The target was a GNAT family N-acetyltransferase from Synechococcales.

Target sequence: MTQESIRLSPVQPEQLDQLMPLVAAFYAHFGYSYDNDRKRSLLETFLNDGNSGRLWFIVNSDAPVGYVLIAFSFSLEMEGRIAFVDELFIAPEGRSKGTGAWALSLAEAACRELGVGTLRLEAEADNLRAAALYLRQGYGDLGRRLLSKSLDQPNHRPEDT

Starting minibinder sequence: MARELDDRESPNLKLKRRTRDDEGRIIIVAILTARNEDGDAHEYDAYLIWDKNGDIYLKIIDE

Structure prediction before any mutation:
């Protein structure tokens, strides 16, 4: 039995066309809305700003089988640079034993070298298998709610104006 | 939005000492705990390598 070799390979701007099918598959798998041209443009902006984060292909043997997007932030509470695993996706053909966990471990080591002191992620509340994996990898549940509000434009307001 | 992971072969890496080689690669000496084909946990010496092309990978040190 040959052990599979996982590596992270940085996505270069000229490789975005190679990346986009994987992004599309991620959004389709979870039923998220997806606009390919808009996502591609956002990723170009992301890649041009090294302070935004990092974006890697997950390569198994010789083939890209997924990607990981790390977003940087600052936290006074965590006393410095922190990061979020914003997206982590392995396409079905790349899913072997531990591929995602290996990719996460490599990204954690890379983040440490980039001065990240805390790495955070969100797991869907009903995805108990992923939550168990993250706990074994040393992630702790903070017990906080993540609350979100859109600021792009106001909701329709039948009574306020 | 981390998603589906298969957890049965999860690695355990303890990162130790960081250095650079003559080519400017970042080399992190590590200990990998993993199960062999018989299911027994074993510790392996390893290098975690971040090379000049930006690729990040693990190289197990063969004894």
């Amino acid at each position: 039995m040959t052990q599979e070799s996982i590596r992270l390979s940085p996505v270069q701007p000229e490789q975005l066309d190679q990346l986009m099918p994987l992004v599309a598959a991620f959004y389709a798998h979870f039923g998220y809305s997806y606009d390919n041209d808009r996502k591609r443009s956002l990723l170009e902006t992301f890649l041009n700003d090294g302070n935004s984060g990092r974006l890697w292909f997950i390569v198994n043997s010789d083939a890209p089988v997924g990607y990981v997007l790390i977003a940087f932030s600052f936290s006074l509470e965590m006393e410095g640079r922190i990061a979020f695993v914003d997206e982590l996706f392995i396409a079905p053909e790349g899913r072997s034993k531990g591929t995602g966990a290996w990719a996460l471990s490599l990204a954690e080591a890379a983040c440490r070298e980039l001065g990240v002191g805390t790495l955070r992620l969100e797991a869907e509340a009903d995805n108990l298998r992923a939550a168990a994996l993250y706990l074994r990898q040393g992630y702790g549940d903070l017990g906080r709610r993540l609350l979100s509000k859109s600021l792009d434009q106001p909701n329709h307001r039948p009574e306020d104006t | 939005m981390a998603r589906e992971l298969d957890d049965r072969e999860s690695p355990n890496l303890k990162l130790k000492r960081r250095t650079r080689d003559d080519e400017g690669r970042i080399i992190i000496v590590a200990i990998l705990t993993a199960r062999n084909e018989d299911g027994d946990a074993h510790e392996y010496d390893a290098y975690l390598i971040w090379d000049k092309n930006g690729d990040i990978y693990l190289k197990i040190i063969d004894e």

All structures and outcomes described here were computed predictions, and none was measured in a laboratory.

Step 1 changed the binder's Pro11 to Gln, Leu15 to Glu and Trp50 to Leu, which was predicted to make it hold the target less tightly. These strand residues had lain along a target helix: Pro11 against Ala101 and Trp102, Leu15 against Ala109 and Arg112, and Trp50 against Ala110, Glu113 and Leu114. The variant could not be placed reliably. Polar or smaller side chains may have covered the helix poorly, and the starting design remained the current lead.

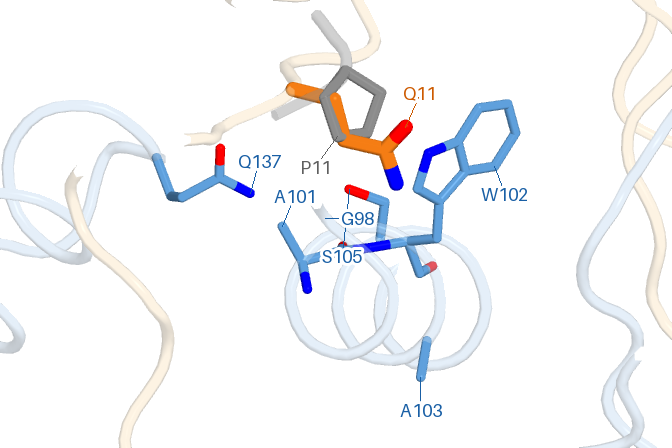
Pro11 to Gln near target Ala101, Trp102 and Ser105, with the old side chain in gray, the new one in orange and target residues in blue. Each close-up shows one of several predicted models, with close polar atoms joined by dashes; some don't hold up in repeat predictions, and the text doesn't count them.

With Pro11 to Val and Leu48 to Phe, in step 2, modelled binding improved. Val11 kept proline's contacts, also reached target Ser105, and hydrogen-bonded through its backbone to Ser105 and Gln137. Valine suits a strand and has the backbone NH that proline lacks. The larger Phe48, in the third strand, added target Ala110 to its contacts with Leu106 and Ala109. Either mutation could have been responsible, and both were carried forward.

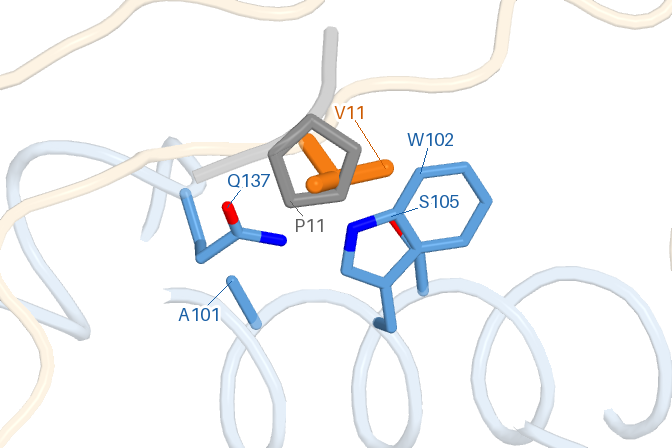
Pro11 to Val with target Ala101, Trp102, Ser105 and Gln137.

Step 3 combined Arg3 to Trp, Asp7 to Thr and Ile26 to Asp, and greatly weakened predicted affinity. In the binder's helix, Arg3 had formed a salt bridge with target Glu124, and Asp7 had hydrogen-bonded to the target backbone at Gly98, Gly100 and Ala101. Ile26 had only grazed target Glu113, but an aspartate there risked charge repulsion. No dependable arrangement emerged to separate these possible causes, and the variant was dropped.

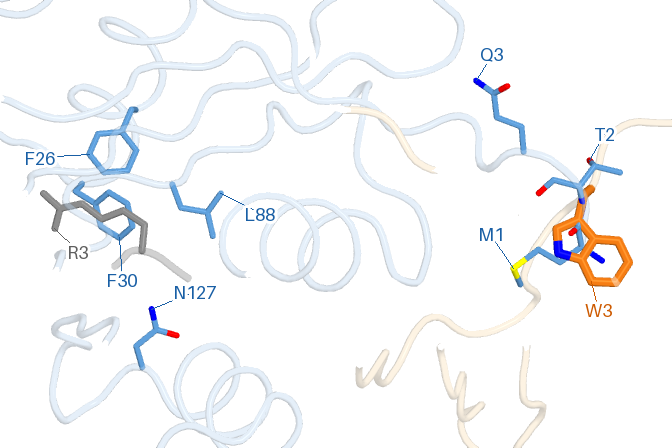
Arg3 to Trp, overlaid on the earlier design's pose, with target Phe26, Phe30 and Leu88.

Leu5 to Met and Gly54 to Met, in step 4, appeared to hurt computed binding. The binder's helical Leu5 had rested against target Leu88 and Leu133, whereas the more flexible methionine found no stable partner. Met54 remained peripheral, and binder Arg3 lost its contacts with target Phe30 and Tyr32. This suggested a loosened binder helix, and neither mutation was retained.

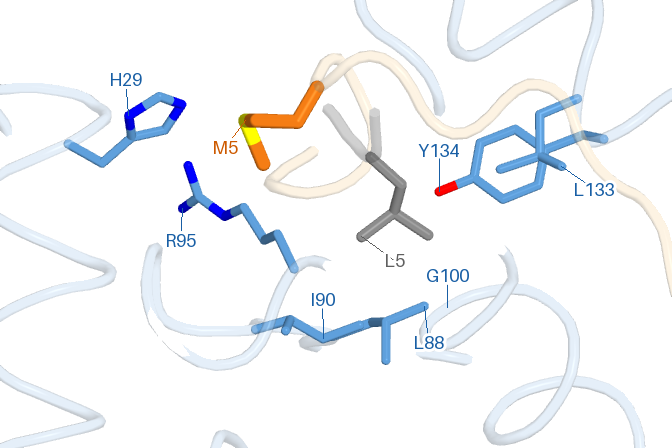
Leu5 to Met with target Leu88, Ile90, Leu133 and Tyr134.

In step 5, the binder with Arg8 to Ala was expected to bind more avidly than the current lead. This loop arginine had sat close to the target's Arg129, while alanine made no lasting contact. Removing the repulsion between positive charges was the likely benefit, even though binder Arg3 lost contacts with target Phe26, Phe30 and Tyr32. The mutation was carried forward.

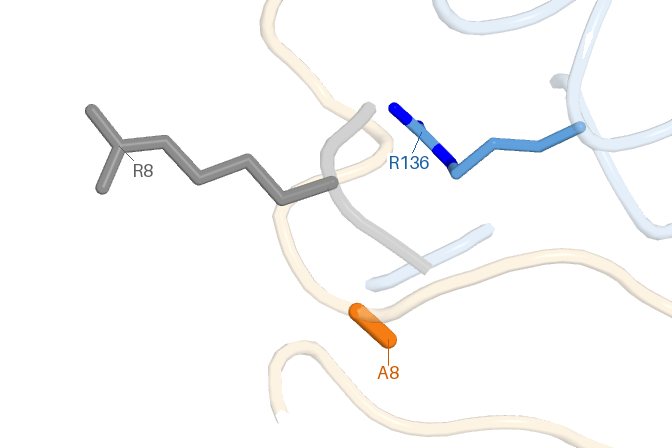
Arg8 to Ala with target Arg136.

After Asn53 to Asp, in step 6, the binder was predicted to engage the target about as readily as before. Both loop residues merely brushed target Pro10, so the added charge had no evident partner. Asn53 was kept.

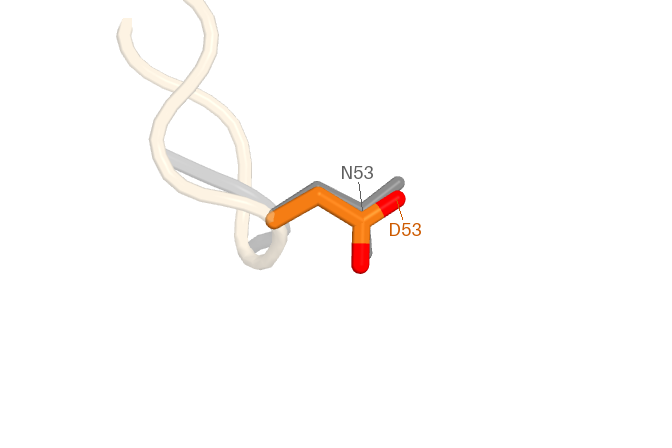
Asn53 to Asp, with no target residue near enough to be drawn.

Step 7 introduced Leu5 to Asp, Gly54 to Met and Asp55 to Val, making the modelled association far less tight. Binder Leu5 and Gly54 had been only marginally in contact. Asp55, in the fourth strand, had formed a salt bridge with target Arg7 and a hydrogen bond with Ser9, and valine's side chain could make neither. That loss was a plausible but unisolated cause. The variant had no well-defined binding mode and was rejected.

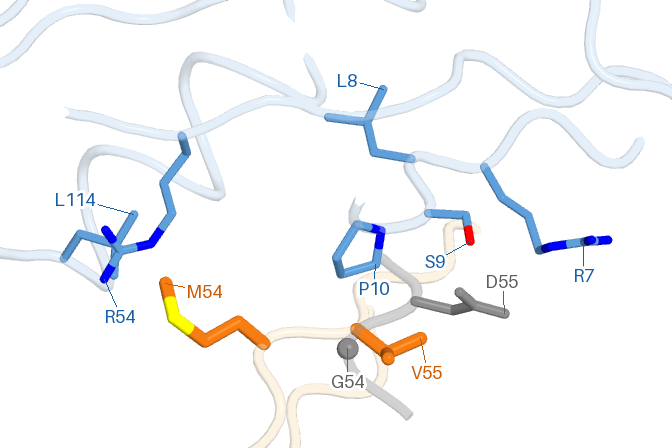
Asp55 to Val and Gly54 to Met with target Arg7, Leu8, Ser9 and Pro10.

With Ala2 to Gly and Asp55 to Leu, in step 8, predicted binding was severely compromised. Ala2, at the binder's tip, had only skimmed target Leu88, whereas leucine at position 55 again removed the carboxylate facing target Arg7 and Ser9. The placement became uncertain, consistent with a need for that acidic group, and the current lead stood.

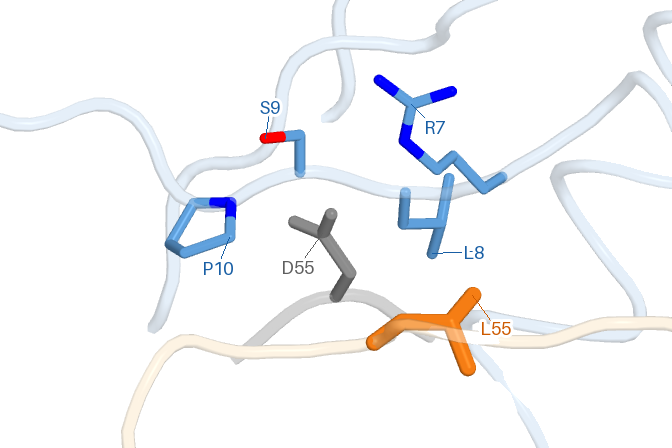
Asp55 to Leu, overlaid on the earlier design's pose, with target Arg7, Leu8 and Ser9.

Step 9, Leu15 to Ile, weakened computed affinity. Leucine had extended from the first strand to target Ala109 and Arg112, but isoleucine lost the former and only grazed the latter. Since these side chains are isomers, shape probably mattered, with branching next to the backbone shortening the useful reach. Leu15 stayed.

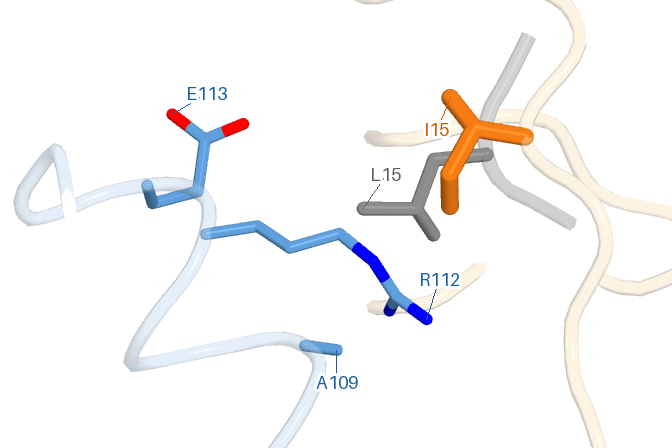
Leu15 to Ile with target Ala109, Arg112 and Glu113.

Ile60 to Val, in step 10, seemed to matter little for predicted binding. The shorter side chain, late in the fourth strand, gave up its contact with Gln3 in the target's terminal loop. That contact apparently contributed little, and the current lead was unchanged.

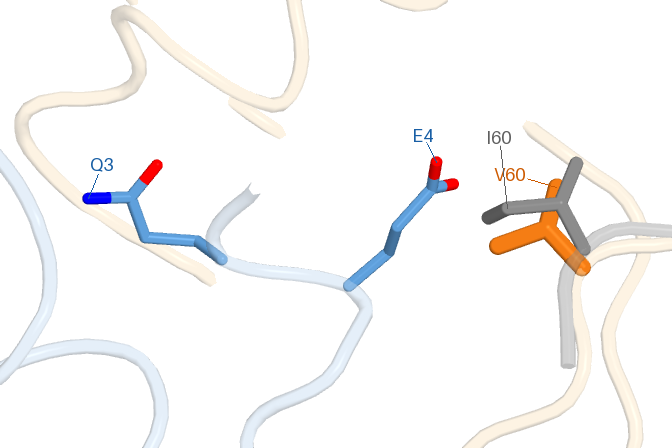
Ile60 to Val with target Gln3 and Glu4.

In step 11, the binder with Asp6 to Leu, Lys52 to Thr and Ile56 to Leu was expected to bind more avidly. Asp6 had lacked a stable partner, whereas Leu6 lightly touched several target residues, including Glu4 and Trp102, and neighbouring binder Leu5 gained a backbone hydrogen bond to Trp102. Position 52 remained without steady contact. Leu56 preserved the backbone pairing with target Leu8 and the contacts with Leu8 and Trp56, while exchanging Leu106 for Ala110. All three mutations were adopted, although their contributions were not separated at this step.

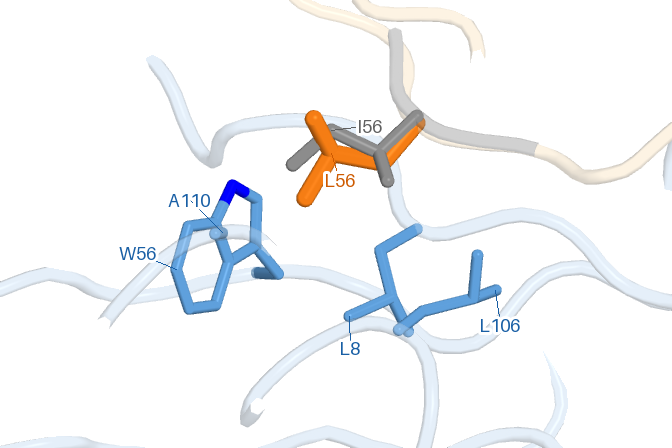
Ile56 to Leu with target Leu8, Trp56, Leu106 and Ala110.

After Leu13 to Lys and Phe48 to Arg, in step 12, the binder was predicted to engage the target far less readily, and its position could not be resolved. Phe48 had covered the target's nonpolar Leu106, Ala109 and Ala110, where burying a charge would probably be costly. Leu13 had hydrogen-bonded through its backbone to target Arg112, which a lysine might repel. Both mutations were discarded.

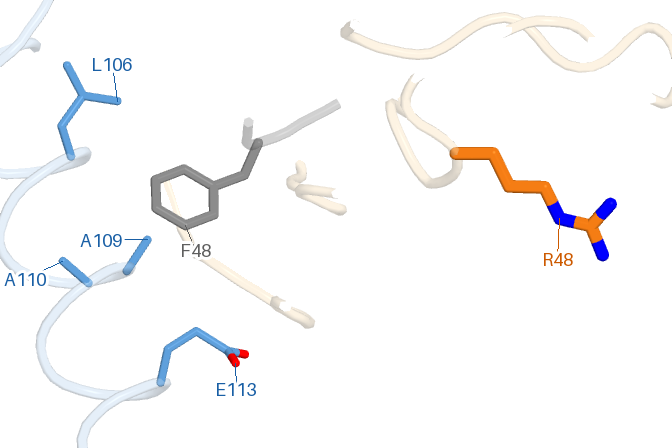
Phe48 to Arg, overlaid on the earlier design's pose, with target Leu106, Ala109 and Ala110.

Step 13 reverted Leu56 to Ile, leaving the modelled association about as tight as before. Isoleucine kept the backbone bond to target Leu8 and the contact with Trp56, and its side chain met Leu106 instead of Leu8 and Ala110. Either isomer evidently fitted, suggesting that the gain in step 11 came from binder position 6, position 52 or both. The current lead kept Leu56.

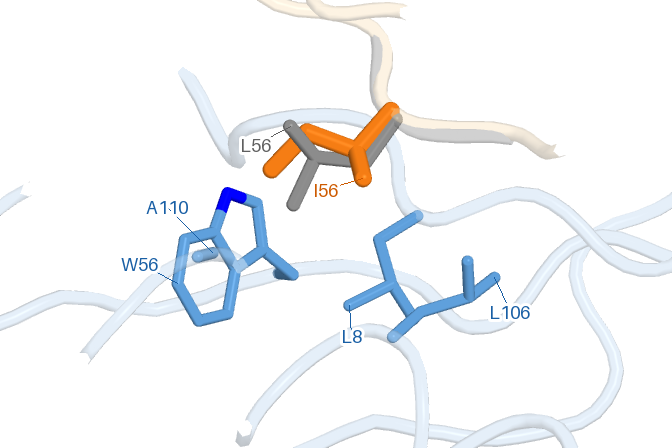
Leu56 to Ile with target Leu8, Trp56, Leu106 and Ala110.

With Leu58 to Val, in step 14, predicted binding improved. The smaller residue stayed against target Trp102 but lost Leu106, while binder Val11 regained its backbone hydrogen bond to target Ser105. That bond had also appeared in step 13 without benefit, so the contacts did not fully explain the result. Valine may have favored the fourth strand's conformation or eased crowding, and it was carried forward.

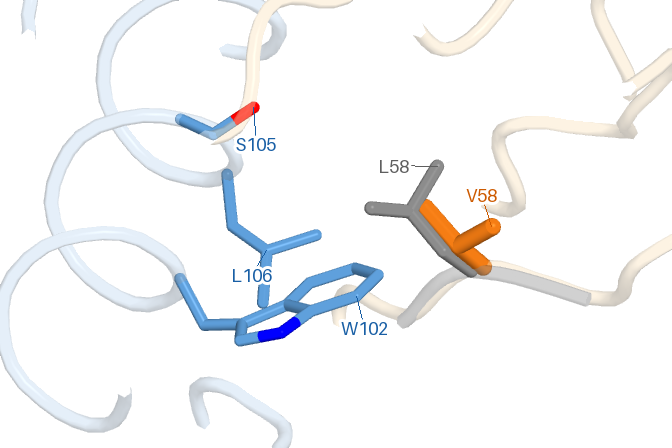
Leu58 to Val with target Trp102, Ser105 and Leu106.

Step 15 paired Ile28 to Phe with Leu56 to Gln and sharply reduced computed affinity, leaving no trustworthy model of the complex. Ile28, in the second strand, had lain against target Glu113, and Leu56 against target Leu8, Trp56 and Ala110. A polar amide in that hydrophobic patch was a likely liability, although the phenylalanine was not tested alone. Neither was kept.

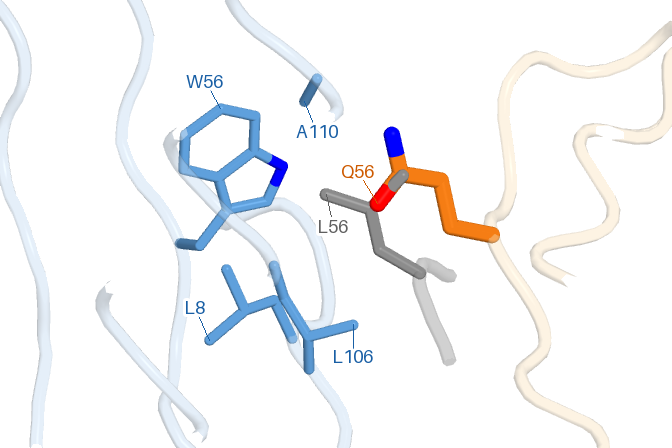
Leu56 to Gln, overlaid on the earlier design's pose, with target Leu8, Trp56 and Ala110.

Asp7 to Asn, in step 16, appeared to have little bearing on modelled binding. The helical aspartate had by then come to rest against target Lys97, and asparagine made only light contact with the loop from Ser96 to Gly98. The negative charge thus seemed dispensable in this design, and the current lead retained Asp7.

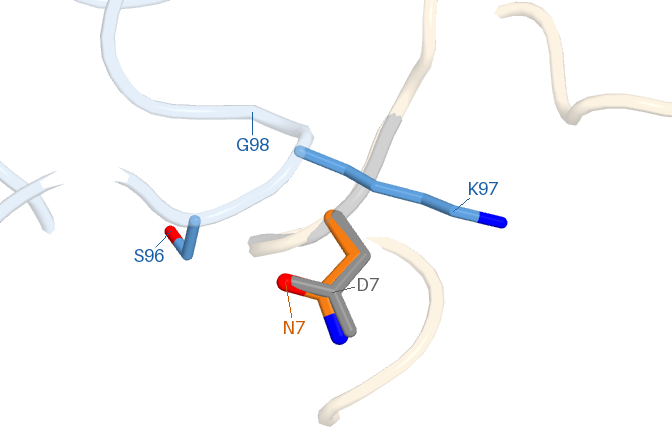
Asp7 to Asn with target Ser96, Lys97 and Gly98.

In step 17, the binder with Asn12 to Phe, Glu37 to Arg and Asp55 to Gln was expected to bind much less avidly. Asn12 had only brushed target Ser105, but loop residue Glu37 had formed a salt bridge with target Lys97, as Asp55 had with target Arg7. Reversing one charge and neutralizing the other could explain why the variant did not dock convincingly. It was set aside.

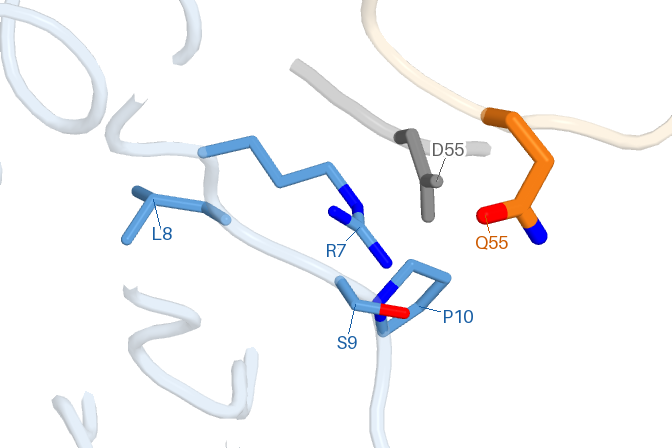
Asp55 to Gln, overlaid on the earlier design's pose, with target Arg7, Leu8 and Ser9.

After Ser10 to Tyr, Leu13 to Phe and Leu15 to Ile, in step 18, the binder was predicted to engage the target much less readily. Along the first strand, Tyr10 kept target Arg136 and added Gln137, Phe13 stayed against Ser105, and Ile15 moved from Ala109 to Arg112. Ile15 had been unfavorable alone, but these modest contact changes did not account for so large a decline. The current lead was retained.

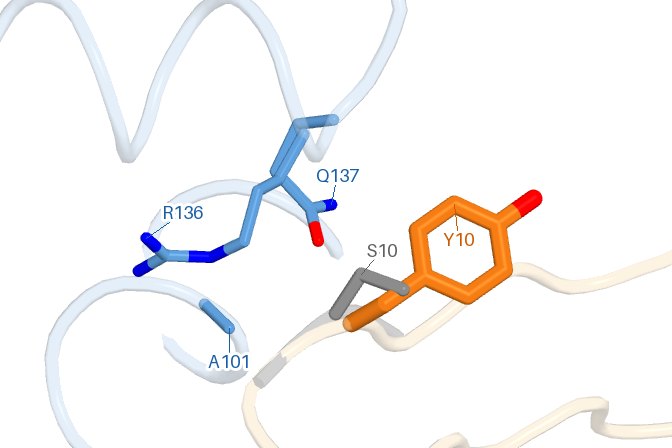
Ser10 to Tyr with target Ala101, Arg136 and Gln137.

Step 19 changed Glu9 to Ala and Ile28 to Tyr, tightening the predicted association. Ala9, in the first strand, gave up a salt bridge with target Arg136 but still lay against it and kept the backbone hydrogen bond. Tyr28 maintained the contact with target Glu113 and added a hydrogen bond that isoleucine's side chain could not make. That bond may have helped, although the mutations were not tested separately. Both were carried forward.

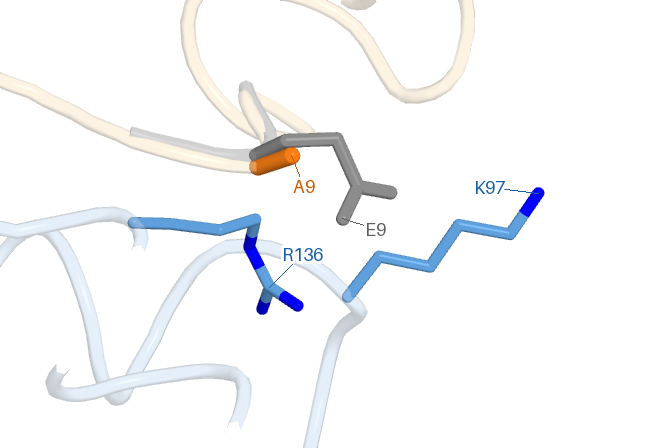
Glu9 to Ala with target Lys97 and Arg136.

This variant was the best design overall, with a confidently modelled interface and far better predicted binding than the starting design. It carried Leu6, Ala8, Ala9, Val11, Tyr28, Phe48, Thr52, Leu56 and Val58 as its changes.

Final sequence: MARELLDAASVNLKLKRRTRDDEGRIIYVAILTARNEDGDAHEYDAYFIWDTNGDLYVKIIDE

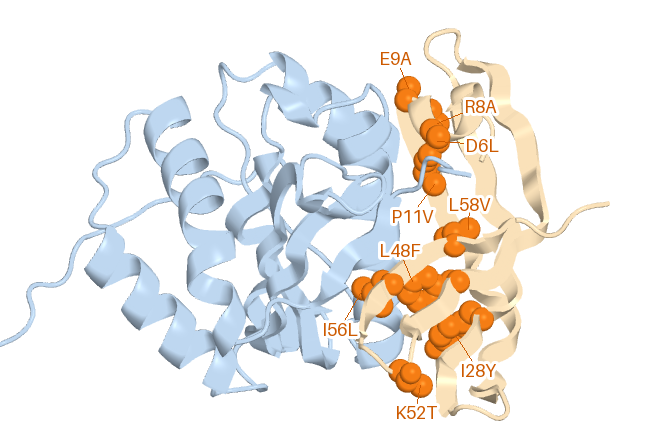
The final complex, with the target in pale blue, the binder in pale orange and the side chains that differ from the start as orange spheres.

Overall, the predictions favored a binder sheet with a hydrophobic face covering the target helix from Ala101 to Leu114. Binder Val11, Leu32 and Val58 met target Trp102, Phe48 covered Leu106 and Ala109, Leu15 reached Ala109 and Arg112, and Trp50 lay over Ala110, Glu113 and Leu114. Shape counted as well as hydrophobicity, with leucine preferred to isoleucine at binder position 15 and valine to leucine at 58. Position 56 accepted leucine or isoleucine beside target Trp56, its backbone pairing with target Leu8.

Around this core, the favored design placed Asp55 against target Arg7 and Ser9, and Arg18 and Tyr28 against target Glu113. Its first strand also made backbone hydrogen bonds to target Ser105, Arg112, Arg136 and Gln137. The predictions argued against a positive charge at binder position 8, near target Arg129. They also disfavored replacing Asp55 or putting polar or charged side chains at binder positions 15, 48 and 56, although those substitutions were only tested alongside others. Conservative mutations at binder positions 7, 53 and 60 made little predicted difference.